Designing a nanobody against an AfsA-related hotdog domain

How does a binder grip a surface that mixes charged side chains, polar loops and exposed strand backbone, all of which water can already satisfy? That is the problem at this site on an AfsA-related hotdog domain-containing protein from Gammaproteobacteria. Structures and outcomes here are computed rather than measured, each effect reflecting how a model rates the interface it predicts.

Target sequence: MCSLEKFVNDKSNVNSHKKQDENILIGASEPVEHKNNLYVMPLIIDERCELMSDHQTGQHIQGMLLVEAGRQAFIAVTEEWIYSKEVGRYYVINEMAINFSNFVFPLPALIHFEFFEKDINDRRGRFKGQVRVTQNQTVCATMDVSFTVYPSSMIYKKEKDLADVAVNTALLNVVTEIQQVAHA

Starting nanobody: QVQLVETGGGLVQAGGSLRLSCAASGRTSSINPMAWFRQAPGTEREFVALIAGGGRSHYADSVKGRFVISRDNDKNMAYLQMNSLKSEDTAIYYCGAESKTGKYSGSLIDQIAYWGQGTQVTVSS

Structure prediction before any mutation:
Amino acid sequence: MCSLEKFVNDKSNVNSHKKQDENILIGASEPVEHKNNLYVMPLIIDERCELMSDHQTGQHIQGMLLVEAGRQAFIAVTEEWIYSKEVGRYYVINEMAINFSNFVFPLPALIHFEFFEKDINDRRGRFKGQVRVTQNQTVCATMDVSFTVYPSSMIYKKEKDLADVAVNTALLNVVTEIQQVAHA
Amino acid sequence: QVQLVETGGGLVQAGGSLRLSCAASGRTSSINPMAWFRQAPGTEREFVALIAGGGRSHYADSVKGRFVISRDNDKNMAYLQMNSLKSEDTAIYYCGAESKTGKYSGSLIDQIAYWGQGTQVTVSS
Repeated sequence: MCSLEKFVNDKSNVNSHKKQDENILIGASEPVEHKNNLYVMPLIIDERCELMSDHQTGQHIQGMLLVEAGRQAFIAVTEEWIYSKEVGRYYVINEMAINFSNFVFPLPALIHFEFFEKDINDRRGRFKGQVRVTQNQTVCATMDVSFTVYPSSMIYKKEKDLADVAVNTALLNVVTEIQQVAHA
Repeated sequence: QVQLVETGGGLVQAGGSLRLSCAASGRTSSINPMAWFRQAPGTEREFVALIAGGGRSHYADSVKGRFVISRDNDKNMAYLQMNSLKSEDTAIYYCGAESKTGKYSGSLIDQIAYWGQGTQVTVSS
């Protein structure tokens, strides 16, 4: 009970990329003993959370809340254990698939995040992994993810370059269409 | 293509302190995180502490509160400050490092791509 209260009340140091504390759905992560690829954290449900205000099911937690908790989990773990807190980073989700196998009730629950693969260089980090939500030692949801992490400055440049190409392509198409009509 | 060299081992009285250093050379940009393990005679090599590139650290329960891991990324060094030493801390201490690429499998020890030669720490009562 003491360790659970610690997890439930400790949102400090969680970098979930959420602006408001009541929307943070996870506590601080800890590596599983003797592993550097598996992390555990409590699922924390604040009644002020916007997803909870739309809850329509009786006694169990909505599936979309578990998806968001999973998203927060892999971001927070990657920010905390892989990268320096001094550099702003942008996360691109490449693939995300979730399976719900059991109900999660509003009782103590844990979120596990496991890295399967990493490929990190100076330009970006690519990862594959799995989030698992457990309650009473039962897996209730499993979310497979692949994602890429960029320094914010690099993704900004990439987005600008892609936008410039898209604009130029659109402009060329309009000029071509006008020329085709003029020769008709 | 990474070499790790431990220094700082020796004989120390129980209750004393010792600081281990691990120097990384070669393609040091290809490794993260760094860790310390130890092995006493007749036992398996066991995890002591790990420090990730972002500075977050993790410790075995047996050393929590007594040992502090740190790193200097500019010098490619990792350190293990060992305080309040006990006779059961007597072991060969190894520095290890993970590759930045690859699949995760097995335990942390299985993830270590590069090992140092080890340095002996002996705690006398």

Numbering is sequential along each chain, with no antibody scheme. Initially, the binder's CDR3 runs along target strand residues F115 to I120, while its CDR2 meets target helix residues E80 and W81. Every replacement is made in the binder, and each variant is compared with the template, the best design so far.

1. What does S57N do in CDR2? Result: predicted affinity is essentially unchanged, and the template stays. Serine and asparagine both merely graze target W81, so the amide appears to add nothing.

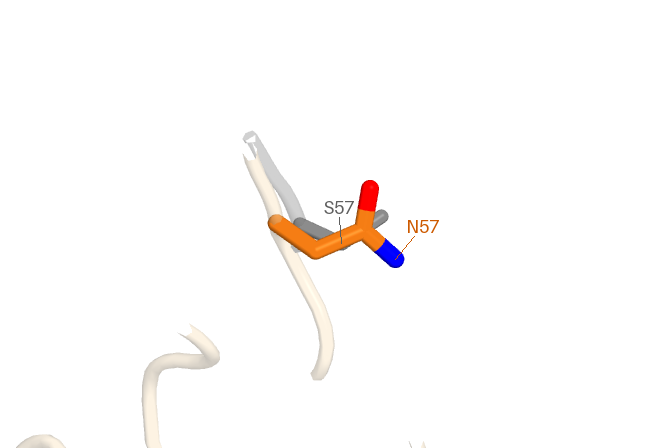
S57N is shown with the old side chain gray and the new one orange; target residues, blue in close-ups, are too distant to appear here. Here and below, any dashes link polar atoms that lie close in one sampled model; the discussion ignores those that don't recur across predictions.

2. Can tyrosine stand in for a CDR3 glutamate, as E98Y? Result: the variant underperforms in silico. Binder E98 hydrogen-bonds to target N36 and forms a salt bridge with target K118. The model cannot place the variant reliably, but losing the charge pair is a plausible cause.

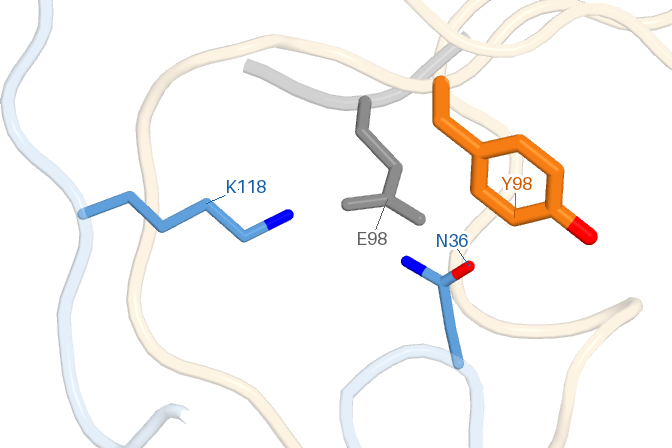
E98Y is shown with target N36 and K118.

3. What about lysine there, E98K? Result: predicted affinity falls steeply, and E98 stays. Again the binding geometry is uncertain. A positive charge probably repels target K118, which would explain a greater cost than with neutral tyrosine.

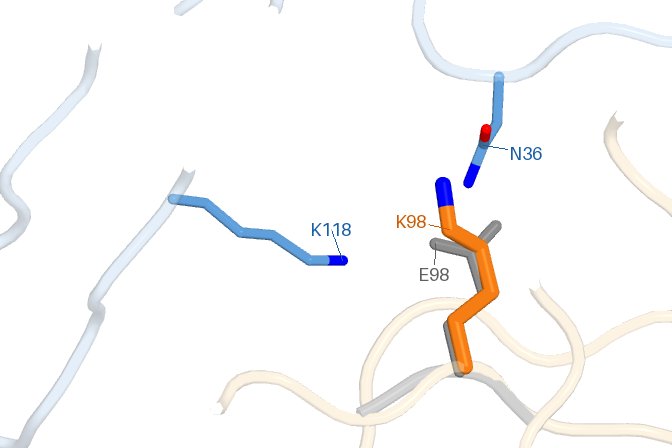
E98K is overlaid on the template's pose, with target N36 and K118.

4. What happens when G102N adds a side chain in CDR3? Result: predicted binding is weaker. Binder G102 makes a backbone-to-backbone hydrogen bond with target K118, whereas the variant has no dependable pose. Glycine's small size or flexibility may suit this close approach.

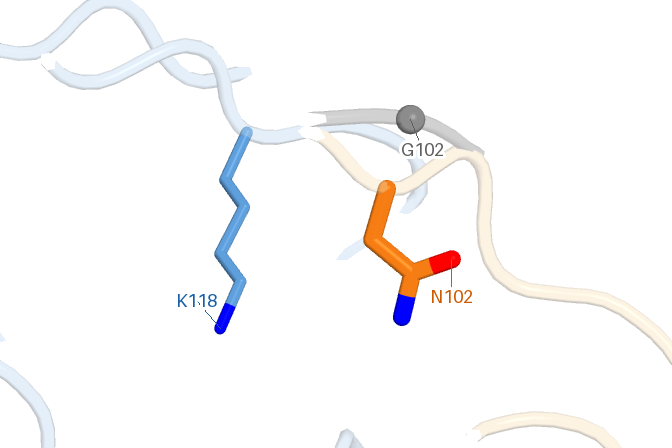
G102N is shown with target K118.

5. How does an acid fare there, in G102E? Result: this is a poorer predicted binder. Glutamate could in principle attract target K118, but no convincing arrangement emerges to replace glycine's backbone pairing.

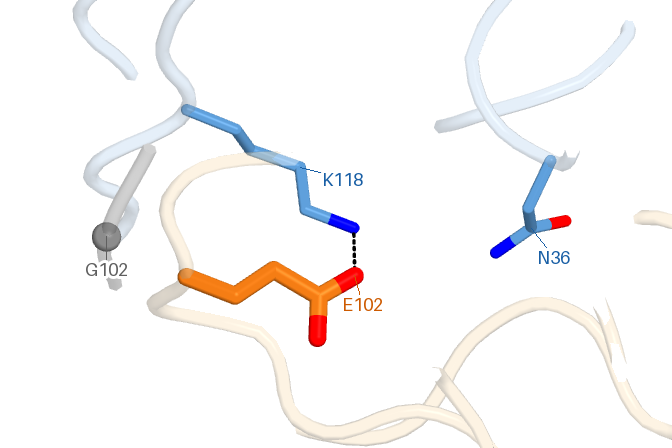
G102E is shown with target N36 and K118.

6. And an aromatic ring, G102Y? Result: the variant is less likely to bind, by the model, and its placement is unresolved. Amide, acid and ring all fall short, suggesting that the loss of glycine itself matters. The template keeps G102.

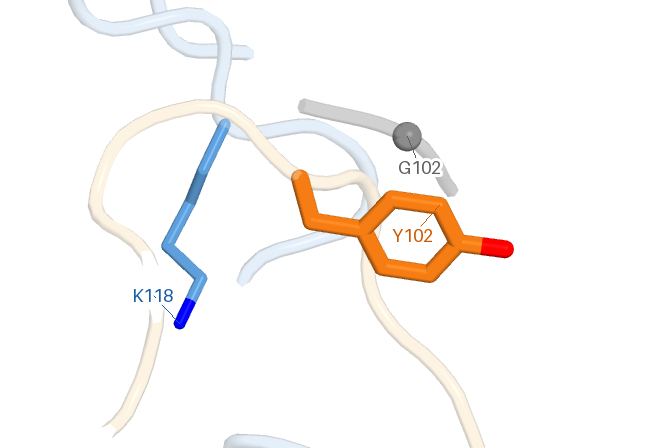
G102Y is shown with target K118.

7. Farther along CDR3, what does S107N change? Result: predicted affinity rises, and the variant becomes the template. Serine brushes target H34, asparagine has no persistent target partner, and binder Y104 stops resting against target N36. These contacts do not explain the gain.

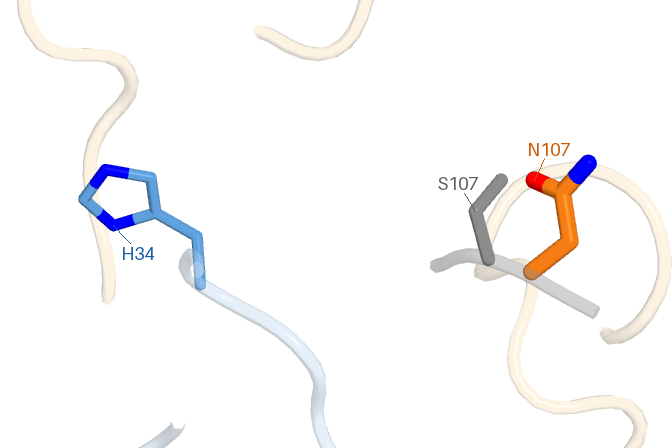
S107N is shown with target H34.

8. What follows when S57A removes a CDR2 hydroxyl? Result: the variant outperforms the template in silico and takes its place. Serine has no stable target contact in this background, and alanine only skims target W81. The benefit may be indirect: binder H58 gains a hydrogen bond to the backbone of target K35 and packing against target N36, while the backbone of binder N32 bonds to target K118.

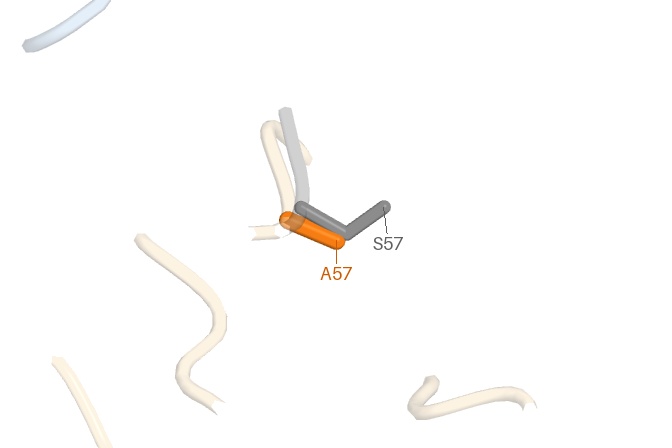
S57A is shown with no target residue near enough to draw.

9. How does valine compare with a CDR3 lysine, in K103V? Result: predicted affinity falls, so K103 stays. Both residues lie against target E117, but valine cannot complement its charge, which may matter even without a salt bridge. Binder A52 gains contact with target W81, while binder H58 and Y59 lose contacts with the target loop from H34 to N36.

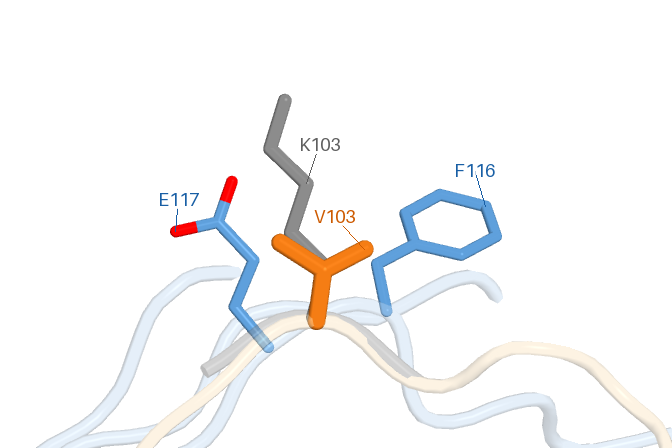
K103V is shown with target F116 and E117.

10. What do P33S, G53L and K100S, one in each CDR, do together? Result: predicted binding is stronger, and all three enter the template. Binder S100 keeps lysine's packing and backbone pairing with target I120 and adds a side-chain hydrogen bond to that residue's backbone. Binder position 33 remains marginal, and L53 lightly reaches target I82 and I120, where glycine had no lasting contact. Binder G54 now pairs backbones with target I82. Target K118 trades hydrogen bonds from the backbones of binder N32 and S99 for packing with binder N32 and E98. This variant alone cannot apportion the credit.

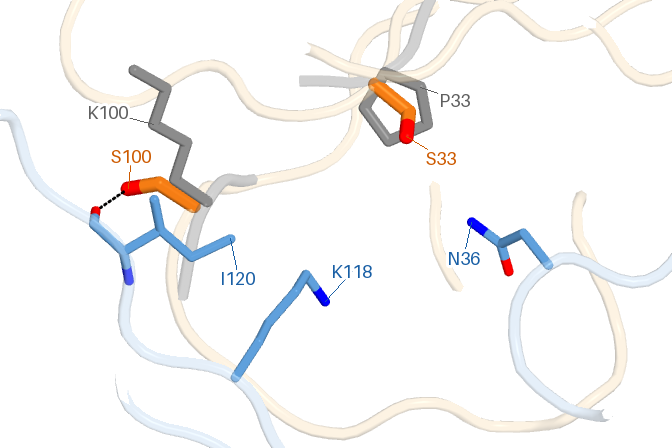
K100S and P33S are shown with target N36, K118 and I120.

11. What if S100K restores just the lysine? Result: the variant is a far poorer predicted binder, so S100 stays. Backbone pairing and packing with target I120 survive, but the hydroxyl's hydrogen bond disappears, as does binder N32's packing with target K118. This isolates serine's value in this template, probably as a short side chain able to bond to the target's backbone.

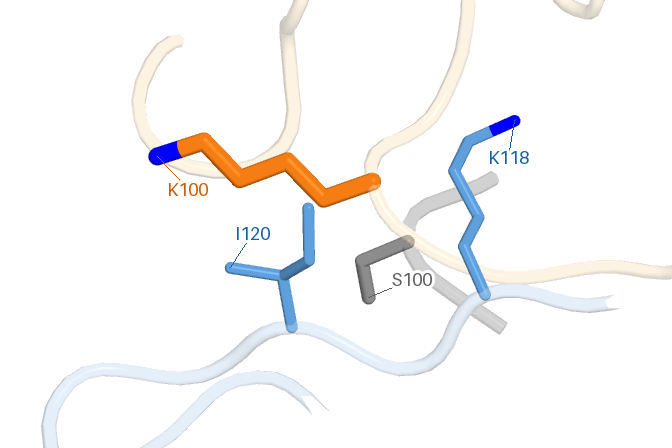
S100K is shown with target K118 and I120.

12. What comes of Y59R, exchanging a CDR2 ring for a positive charge? Result: predicted binding is much weaker, and the template stands. Tyrosine only grazes target H34, and arginine finds no regular partner. Binder N32, L50 and G54 lose contacts with target K118, N36 and I82, respectively, though binder A52 and S99 gain others. The ring may therefore help to position the binder's loops.

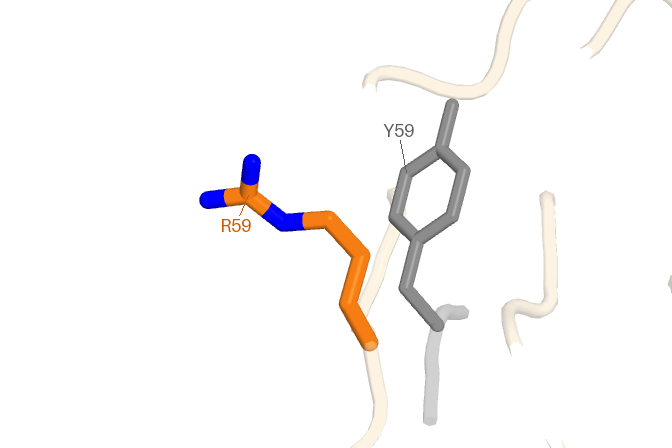
Y59R is shown with no target residue close enough to include.

13. How do the nonpolar replacements N32L, S100A and Q111M fare together? Result: the variant underperforms in silico and is set aside. Binder L32 retains contact with target K118 and also reaches target I120. However, binder A100 lacks serine's side-chain bond to I120, M111 leans on target N36 where glutamine hydrogen-bonded, and H58 loses its bond to target K35. Added packing seems not to repay the lost hydrogen bonds, though no single replacement can be blamed.

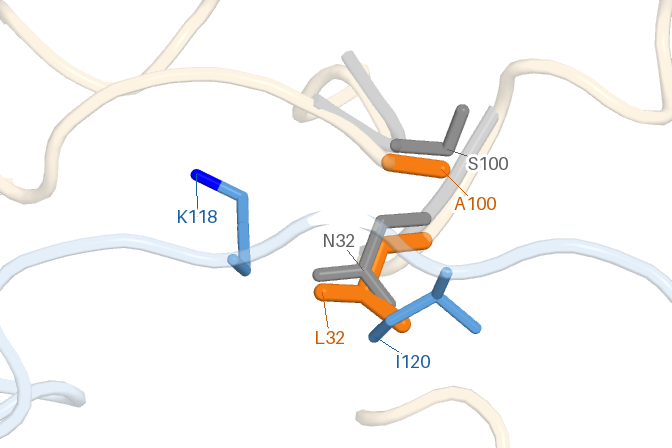
S100A and N32L are shown with target K118 and I120.

14. What does a larger ring do, in Y59W? Result: predicted affinity holds about level, and the template keeps tyrosine. Its glancing contact with target H34 becomes a hydrogen bond from tryptophan's backbone. Taken with Y59R, this suggests that the position prefers an aromatic residue.

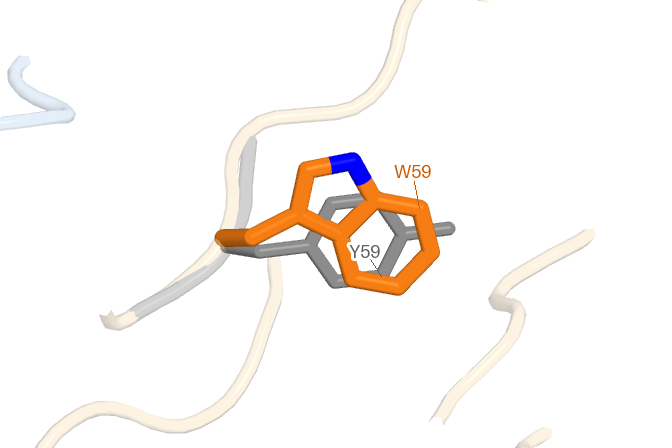
Y59W is shown with no target residue within drawing range.

15. What is the joint effect of L50E, G102T and L108Y? Result: the variant is far less likely to bind, by the model, and is dropped. Binder E50 largely loses leucine's packing against target N36. Binder T102 keeps the backbone bond to target K118 and adds packing, while Y108 stays against target N36 and swaps packing for backbone pairing at target H34. CDR3 gains further hydrogen bonds, but binder G54 loses target I82, and binder H58 loses target K35 and N36. The CDR2 losses may outweigh the gains, although the replacements cannot be judged separately.

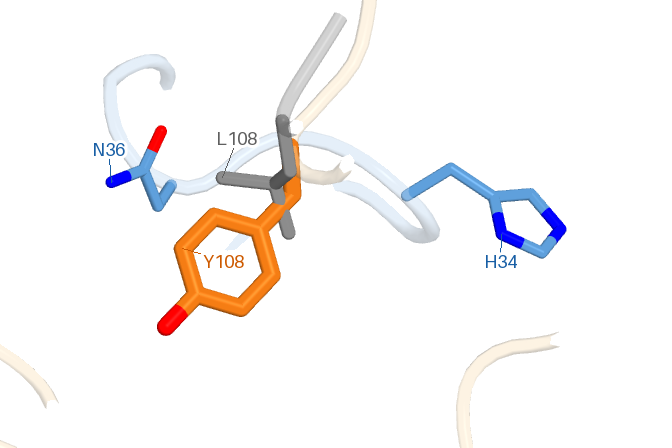
L108Y is shown with target H34 and N36.

16. What happens with L50N, S100D and T101N combined? Result: predicted affinity falls sharply, leaving the template unchanged. The original residues contact target N36, I120 and D119, respectively, but the variant has no trustworthy pose to compare. Repulsion between binder D100 and target D119 is one possible contributor.

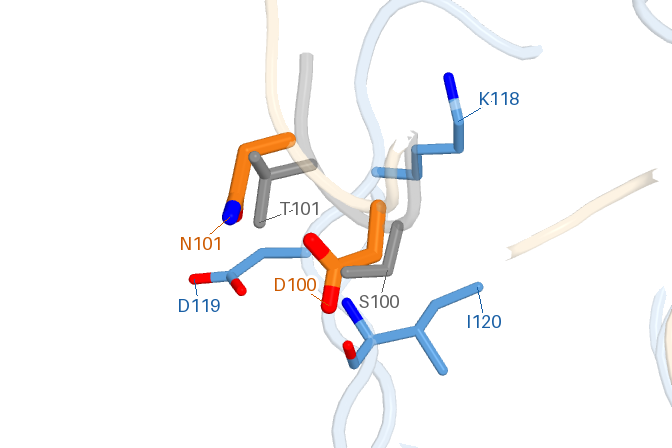
S100D and T101N are overlaid on the template's pose, with target K118, D119 and I120.

The best design overall is variant 10, carrying P33S, G53L, S57A, K100S and S107N. It is a far better predicted binder than the start, with a confidently modelled interface.

Final nanobody: QVQLVETGGGLVQAGGSLRLSCAASGRTSSINSMAWFRQAPGTEREFVALIALGGRAHYADSVKGRFVISRDNDKNMAYLQMNSLKSEDTAIYYCGAESSTGKYSGNLIDQIAYWGQGTQVTVSS

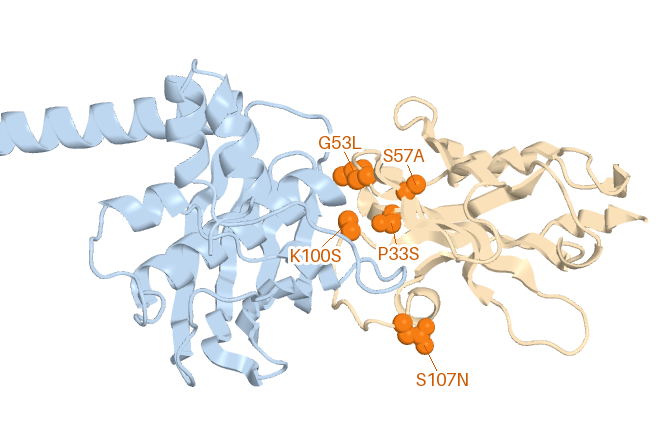
The final complex shows the target in pale blue and the binder in pale orange, with side chains that differ from the start as orange spheres.

The predictions favor a CDR3 whose backbone pairs with the target strand, joining binder S100, G102 and Y104 to target I120, K118 and F116. They favor a small hydroxyl at binder position 100, glycine at 102 and an acid at 98 facing target K118. Lysine is preferred to valine at binder position 103, and an aromatic ring to arginine at 59.

Other features of the best design are not tested individually. Binder Y104 packs broadly along the strand, R56 forms a salt bridge with target E80, and G54 pairs with target I82. The target loop from H34 to N36 receives nonpolar packing from binder F47, L50 and L108, and hydrogen bonds from binder H58 and Q111.

The predictions disfavor lysine at binder positions 98 and 100, larger residues at 102, and combinations that give up side-chain hydrogen bonds or loosen CDR2, even when new contacts appear elsewhere.